# Substitutions in a minibinder against a YchJ-like protein

The target was the YchJ-like middle NTF2-like domain-containing protein from Flavobacteriales.

Target sequence: MNCPCCSGKSYEECCKPYHTGEKHAPTAEALMRSRFSAFAIPNGEYLMETTLPGKRKYHNKQDLQEWGEINEWTKLEIIQTPALNHVEFKAYYTDQDGHPQIHHEFSVFQKMHERWYYVSGEFLN

Starting binder sequence: MIASLERMLERLARPGIPKFMLYHAVKRFIQRFGSYLSEEELAELKRLNRALDATPEDDPEYEEVKRELREYLMRLIREVIRILRRQ

Here is the predicted structure of the unmutated complex.
């Protein structure tokens, strides 16, 4: 199947190795793409594991899994990467009532011990 | 319409709702149902949502800011349900 992150690659060649733990995302953008795919699959465990350890207490794996499940994820658009640890993106989805939605976020990432983690985001819409 | 609002209430009632889910619940509620609110209610809901967005999860005020918004949103949702049931 095509990877949900809209890279143009198959899931098996793009995000699956990150989701299975075979590899780690090498950049903040690759991590962002892999996390979008994890919402679309869904894969709440991957979303928790790629959240900065000190921030995990503010999240719940089942809530992340469910939000991924109830929405139909249609497109990811990377707007800009103005620094190594910053990604601005738009995530497109159809909500459970059938309405198209856009989530526009400026996200901050952190590299710790050779692994990238999601830290936080500013919601731009 | 009522079923969508009831689903929103169910998700909002869960302990520990994440910041991003609450933020998006407010946005969707305003988008779909904002016309049922007074100008004052809409303004207050938007103010509380901006306050949540501006409050990091590790801020000592975070739980109170989140609680205030969540409770206000649930109150407004219940009011809209009452309006719709009268029609």
């Amino acid at each position: 199947m095509n990877c949900p992150c809209c890279s143009g690659k198959s899931y098996e060649e793009c995000c699956k190795p990150y989701h299975t733990g075979e590899k780690h995302a090498p950049t903040a953008e690759a991590l962002m793409r892999s996390r979008f795919s994890a919402f679309a699959i869904p894969n709440g465990e991957y979303l928790m594991e790629t959240t900065l350890p000190g921030k995990r207490k503010y999240h719940n794996k089942q809530d992340l899994q469910e939000w991924g499940e109830i929405n139909e994820w249609t497109k990811l658009e990377i707007i800009q990467t103005p620094a190594l640890n910053h990604v601005e993106f738009k995530a497109y989805y159809t909500d459970q009532d059938g309405h198209p939605q856009i989530h526009h976020e400026f996200s901050v990432f952190q590299k710790m011990h050779e692994r990238w983690y999601y830290v936080s985001g500013e919601f731009l819409n | 319409m009522i079923a969508s609002l009831e689903r929103m209430l169910e998700r909002l009632a869960r302990p520990g709702i994440p910041k991003f889910m609450l933020y998006h619940a407010v946005k969707r509620f305003i988008q779909r149902f904002g016309s049922y609110l007074s100008e004052e209610e809409l303004a207050e809901l938007k103010r509380l949502n901006r306050a949540l967005d501006a409050t990091p999860e590790d801020d000592p005020e975070y739980e109170e800011v989140k609680r205030e918004l969540r409770e206000y949103l649930m109150r407004l949702i219940r009011e809209v349900i009452r309006i719709l049931r009268r029609q």

All structures and binding outcomes described here were computed rather than measured.

1. H24F replaced a histidine in the binder's second helix that lay against target W67 and hydrogen-bonded to target H103. Relative to the starting design, it made a poorer predicted binder. The variant could not be placed reliably on the target, but the loss of the hydrogen bond or the added bulk may have been responsible.

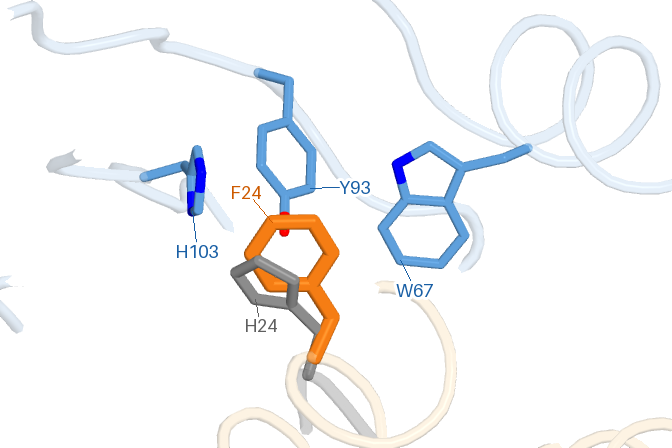
H24F beside target W67, Y93 and H103, with the old side chain gray, the new one orange and target residues blue. Here and below, any dashes link polar atoms that lie close in one sampled model; the text follows the consensus of the predictions, so the two can differ.

2. S4N+R14S altered binder S4, in the first helix, which hydrogen-bonded to target D97, and binder R14, in a loop, which formed salt bridges with target D63 and E66. Afterwards, the binder was predicted to hold on more loosely than the current lead, still the starting design. No dependable structure emerged. Serine could not have preserved the charge pairing, although neither substitution was tested alone.

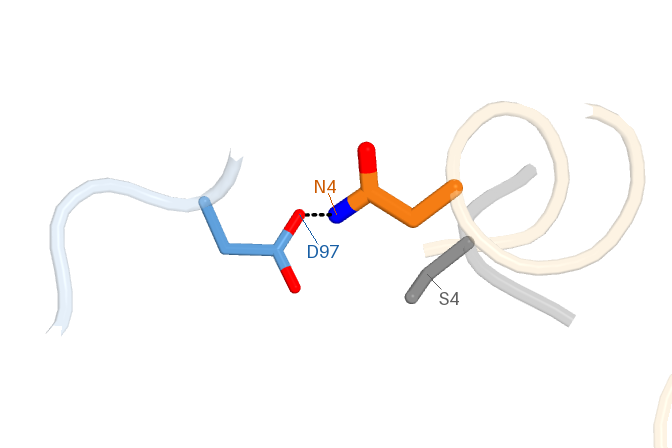
The S4N substitution beside target D97.

3. M21N exchanged a second-helix methionine that rested on target D63. Judged against the current lead, the variant's modelled hold was far looser. Its binding geometry was uncertain, but a short, polar asparagine probably could not cover the surface reached by the longer, nonpolar methionine.

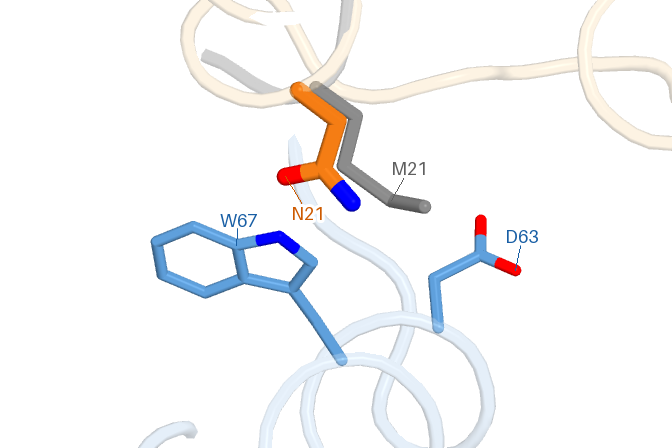
M21N, superimposed on the earlier design's pose, with target D63 and W67.

4. R7N+Q31H changed a first-helix arginine salt-bridged to target D97 and a second-helix glutamine hydrogen-bonded to target Q101. According to the model, the pair probably impaired recognition of the target. The new contacts could not be established, and the cost may have come from losing either polar interaction or both.

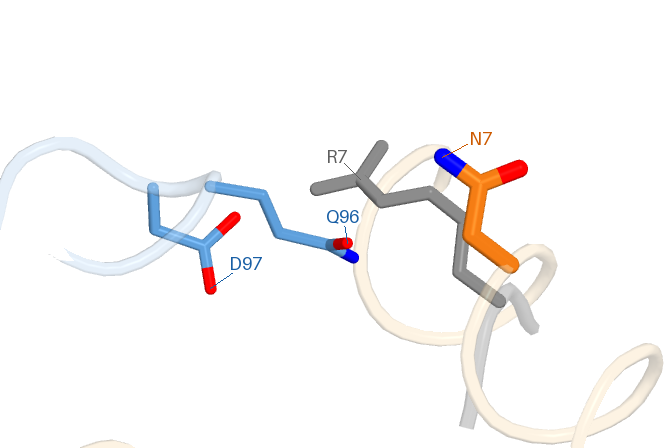
The R7N substitution near target Q96 and D97.

5. R11K replaced a first-helix arginine that leaned on target I70 and hydrogen-bonded to target Q96. Predicted binding was likely equal to that of the current lead, which was retained. The lysine formed a salt bridge with target E66 instead, so one favorable interaction appeared to compensate for those given up.

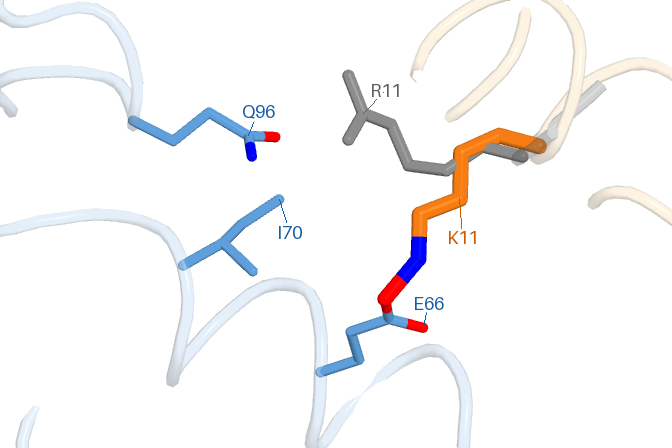
R11K with target E66, I70 and Q96.

6. P18K put lysine in place of a binder loop proline that sat against target D63. Compared with the current lead, computed binding was much weaker. No trustworthy arrangement of the complex was obtained. Although lysine might have paired with the aspartate, the loop may have depended on the compactness and rigidity of proline.

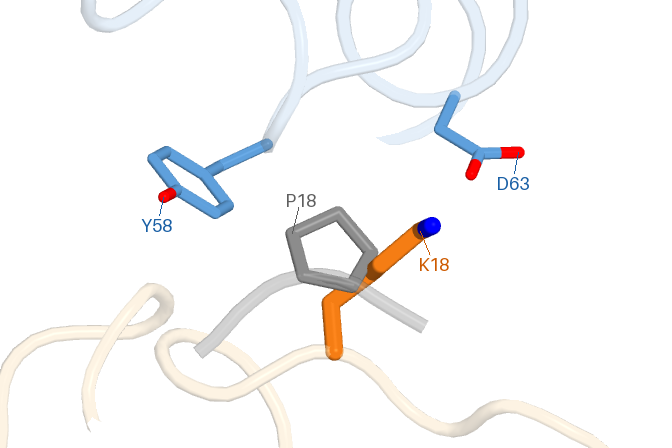
P18K near target Y58 and D63.

7. E57D shortened an acidic binder loop residue that contacted target Y58. The result was an equivalent predicted binder, and the current lead stayed. The aspartate touched target K55 and Y58, forming a salt bridge with the former and a backbone hydrogen bond to the latter. These added contacts brought no evident gain, suggesting that either acid suited the site.

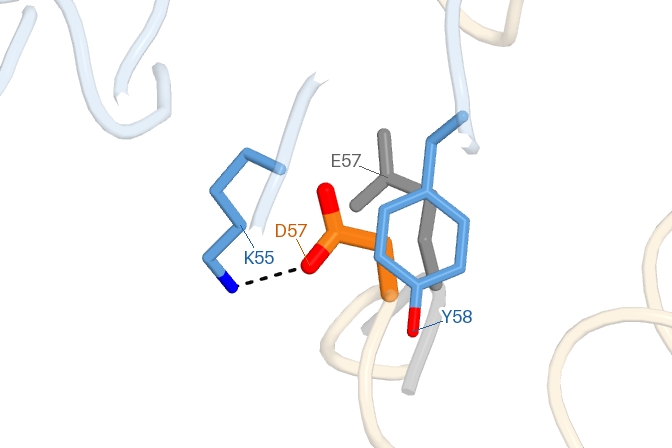
E57D with target K55 and Y58.

8. Y23I removed a second-helix tyrosine that lay against target F123 and hydrogen-bonded to the backbone of target N125. The binder was then expected to hold on more loosely than the current lead. Its placement was unresolved, but isoleucine has neither an aromatic ring nor a hydroxyl, and either absence could have mattered.

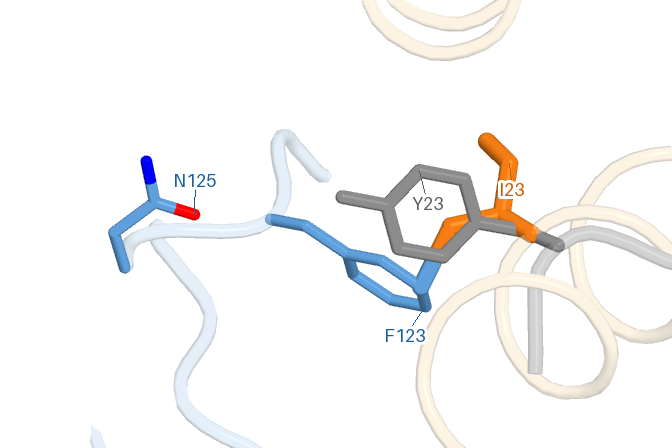
Y23I beside target F123 and N125.

9. H24N substituted asparagine for the second-helix histidine that contacted target W67 and H103. Judged against the current lead, the predicted hold was far firmer, and this variant became the lead. The asparagine kept the hydrogen bond to target H103 without pressing on W67. Binder K19 now met target F123, while binder D53 approached the like-charged target E122. Together with H24F, this suggested that a small polar side chain let the helix settle better than a ring did.

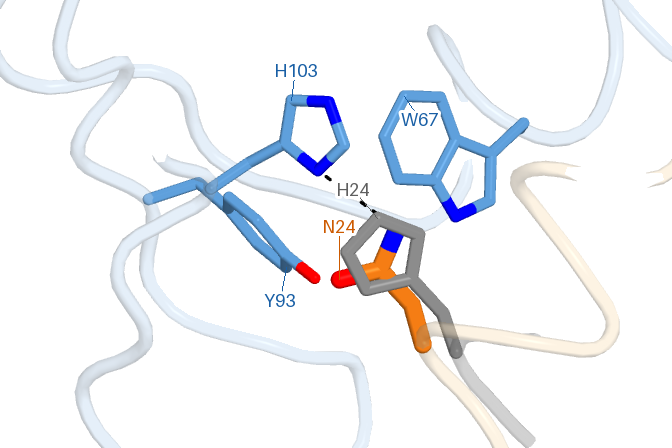
H24N with target W67, Y93 and H103.

10. F20M replaced a second-helix phenylalanine nestled among target L64, W67 and F123. In the model, it probably impaired recognition relative to the current lead. Methionine kept contact with target W67 and reached F39 and H103, but lost L64 and F123. A flexible chain seemed to fill this largely hydrophobic site less well than a broad ring.

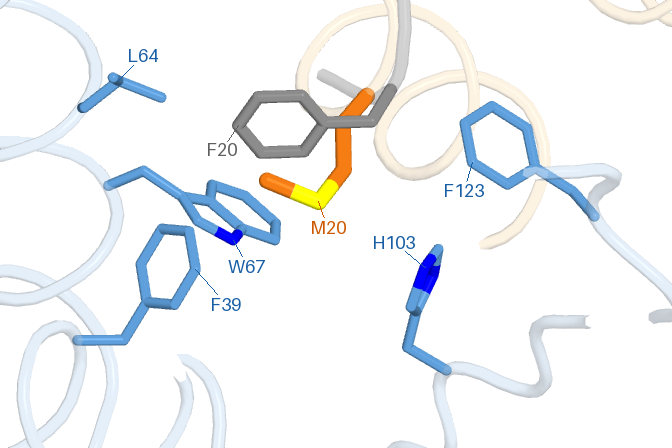
F20M among target F39, L64, W67, H103 and F123.

11. A25V enlarged a second-helix alanine that had no consistent contact with the target. Predicted binding was likely better than that of the current lead, and the substitution was carried forward. Valine lay against target W67, as did binder R11, and binder M21 reached target L64. The salt bridge to target K55 passed from binder D58 to E57, while binder R11 and P18 lost contacts with target Q96 and D63, respectively. Closer nonpolar packing around the tryptophan plausibly outweighed these losses.

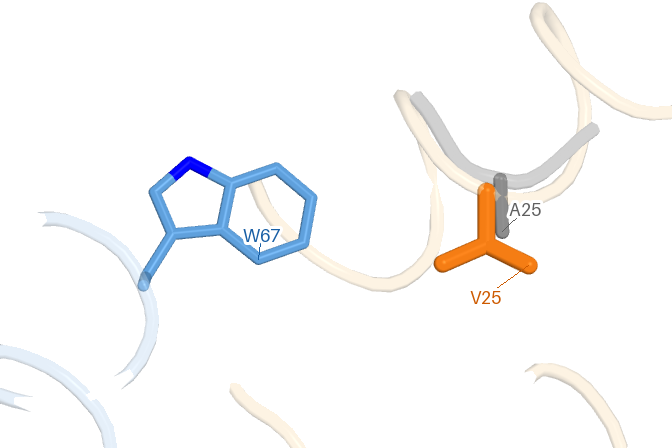
A25V beside target W67.

12. E63F changed a glutamate in the binder's fourth helix that made no lasting target contact. Against the current lead, computed binding was equivalent, and the substitution was not kept. The phenylalanine reached target Y58, and binder P18 regained target D63, but the extra contact apparently added little.

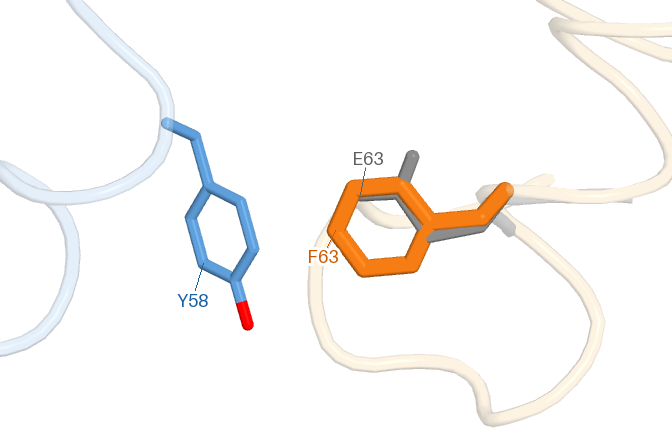
E63F beside target Y58.

13. P18A+K19N altered the binder's loop proline, which only grazed target Y58, H59 and D63, and the adjacent second-helix lysine, which rested on target F123. Relative to the current lead, the pair made a far poorer predicted binder. No reliable complex was modelled. A role for proline in shaping the loop would fit both this result and P18K, although losing the lysine may also have contributed.

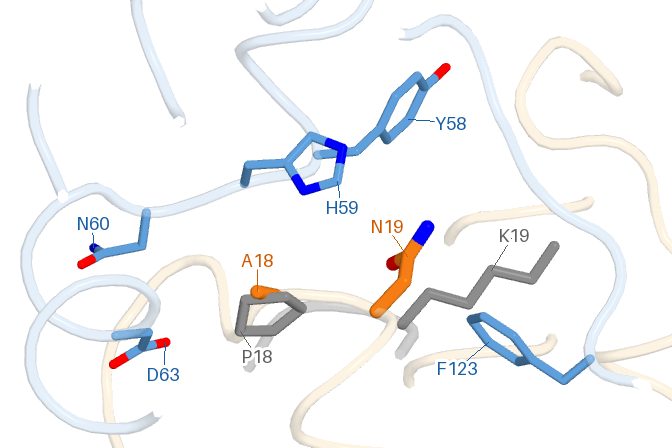
P18A+K19N with target Y58, H59, N60, D63 and F123.

14. F20L replaced the second-helix phenylalanine, by then surrounded by target F39, L64, W67 and F123. Afterwards, the binder was predicted to hold on far more loosely than the current lead, and its position on the target was uncertain. Since methionine had also fallen short, hydrophobicity alone seemed insufficient, and the site probably preferred a flat ring among its own aromatic residues.

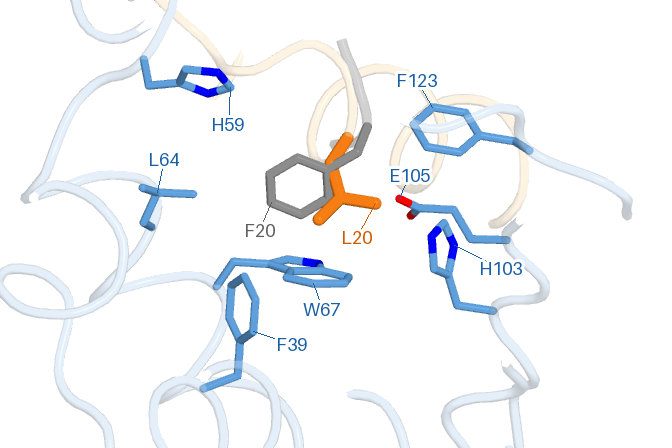
F20L among target F39, H59, L64, W67, H103, E105 and F123.

15. K27S+R28F changed neighboring basic residues in the second helix. Binder K27 had hydrogen-bonded to target N125 and the backbone of target I102, while binder R28 had lain along target D95 and Q101. Judged against the current lead, the modelled hold was far looser. New contacts could not be assigned with confidence. Lost hydrogen bonds or reduced positive charge near an acidic surface might have been responsible, but the substitutions were not separated.

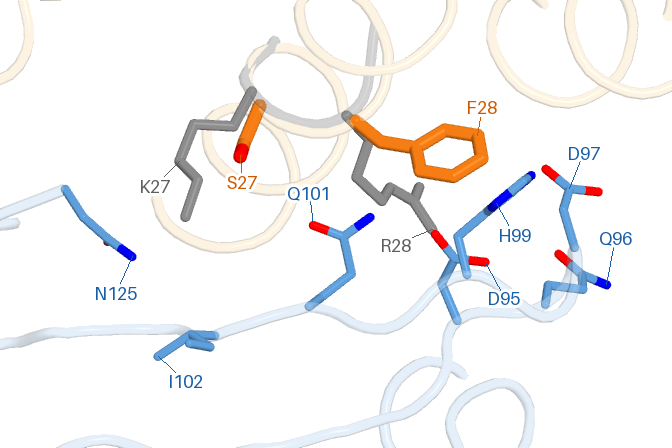
K27S+R28F, superimposed on the earlier design's pose, with target D95, Q96, D97, H99, Q101, I102 and N125.

16. S4H replaced the first-helix serine that hydrogen-bonded to target D97. According to the model, it probably impaired recognition severely compared with the current lead. Histidine kept the hydrogen bond and pressed against the aspartate, but binder R32 lost its salt bridge to that same residue. The larger side chain may have crowded the polar network, a reading also compatible with S4N+R14S.

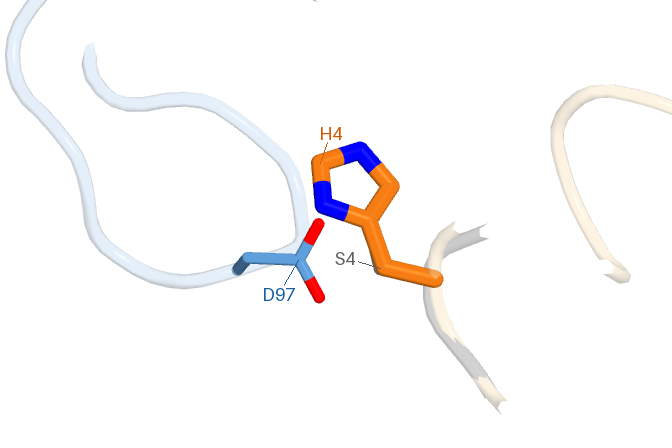
S4H beside target D97.

17. R32H+D53F altered binder R32, in the second helix, which paired with target D97 and hydrogen-bonded to target H99. It also changed binder D53, in the third helix, which lay near the acidic target E122 and hydrogen-bonded to the backbone of target F123. Predicted binding was likely far worse than that of the current lead. Histidine retained target H99 but lost the salt bridge, while phenylalanine touched target E122 and F123 without the hydrogen bond. Binder R11, K19 and F20 also lost contacts, though R7 and P18 gained some. Either missing polar interaction could have outweighed any relief of charge repulsion.

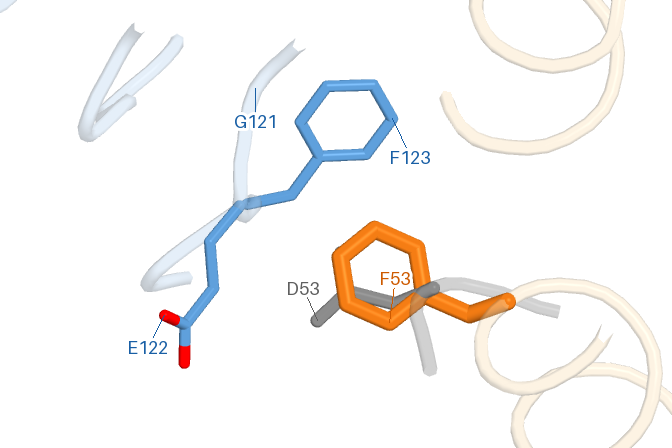
The D53F substitution with target G121, E122 and F123.

18. D58W enlarged a binder loop aspartate that only brushed target K55 and Y58. Compared with the current lead, computed binding was weaker. Tryptophan settled against both residues, and binder P18 and Y23 gained contacts, but binder R11, F20 and M21 parted from target W67, F39 and L64, respectively. The bulky ring may have shifted the binder away from the hydrophobic center of the site.

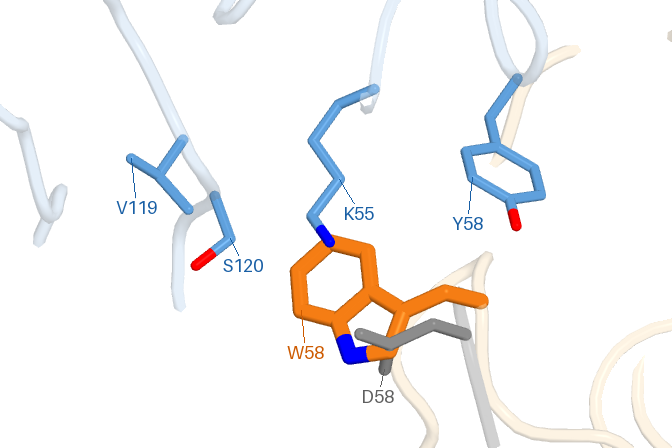
D58W with target K55, Y58, V119 and S120.

19. R11M+D53N replaced the first-helix arginine lying on target W67 and the third-helix aspartate beside target E122 and F123. Relative to the current lead, the pair made a better predicted binder and was adopted. Methionine stayed against target W67, and asparagine kept the hydrogen bond to the backbone of target F123 without placing a negative charge near E122. Binder P18 regained target D63, while binder M21 lost target L64. Reduced repulsion, a more hydrophobic partner for the tryptophan, or both could have explained the gain.

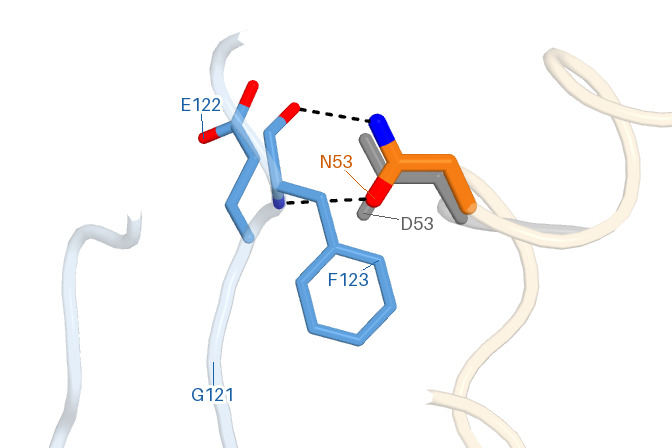
The D53N substitution with target G121, E122 and F123.

The best design overall carried R11M+H24N+A25V+D53N and was predicted to bind far better than the starting design, with a confidently modelled interface.

Final binder sequence: MIASLERMLEMLARPGIPKFMLYNVVKRFIQRFGSYLSEEELAELKRLNRALNATPEDDPEYEEVKRELREYLMRLIREVIRILRRQ

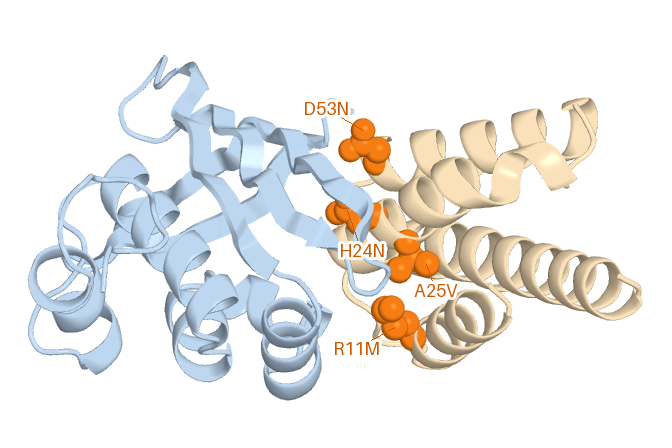
The whole final complex, with the target pale blue, the binder pale orange and the side chains that differ from the start shown as orange spheres.

Taken together, the predictions favored a binder whose second helix covered the hydrophobic surface formed by target F39, L64, W67 and F123. On the binder, this meant phenylalanine at position 20, methionine at 21, tyrosine at 23 and a small polar asparagine at 24, hydrogen-bonded to target H103. Valine was preferred to alanine at 25, although its contact with target W67 was not evident in the final complex. Position 11 was more tolerant, accepting arginine, lysine or methionine.

Around this center, the favored designs met the target's acids with positive charge: binder R7 and R32 paired with target D97, and binder R14 with target D63 and E66. They also kept a small serine at binder position 4, proline at 18, long basic side chains at 19, 27 and 28, glutamine at 31 and an acid at 57 near target K55. The best placed a neutral hydrogen-bonding residue at 53, beside target E122. Support for several of these preferences came only from paired substitutions. The predictions argued against aliphatic replacements for binder F20 or Y23, bulky rings at binder positions 4, 24 and 58, and new peripheral contacts made at the expense of the central packing.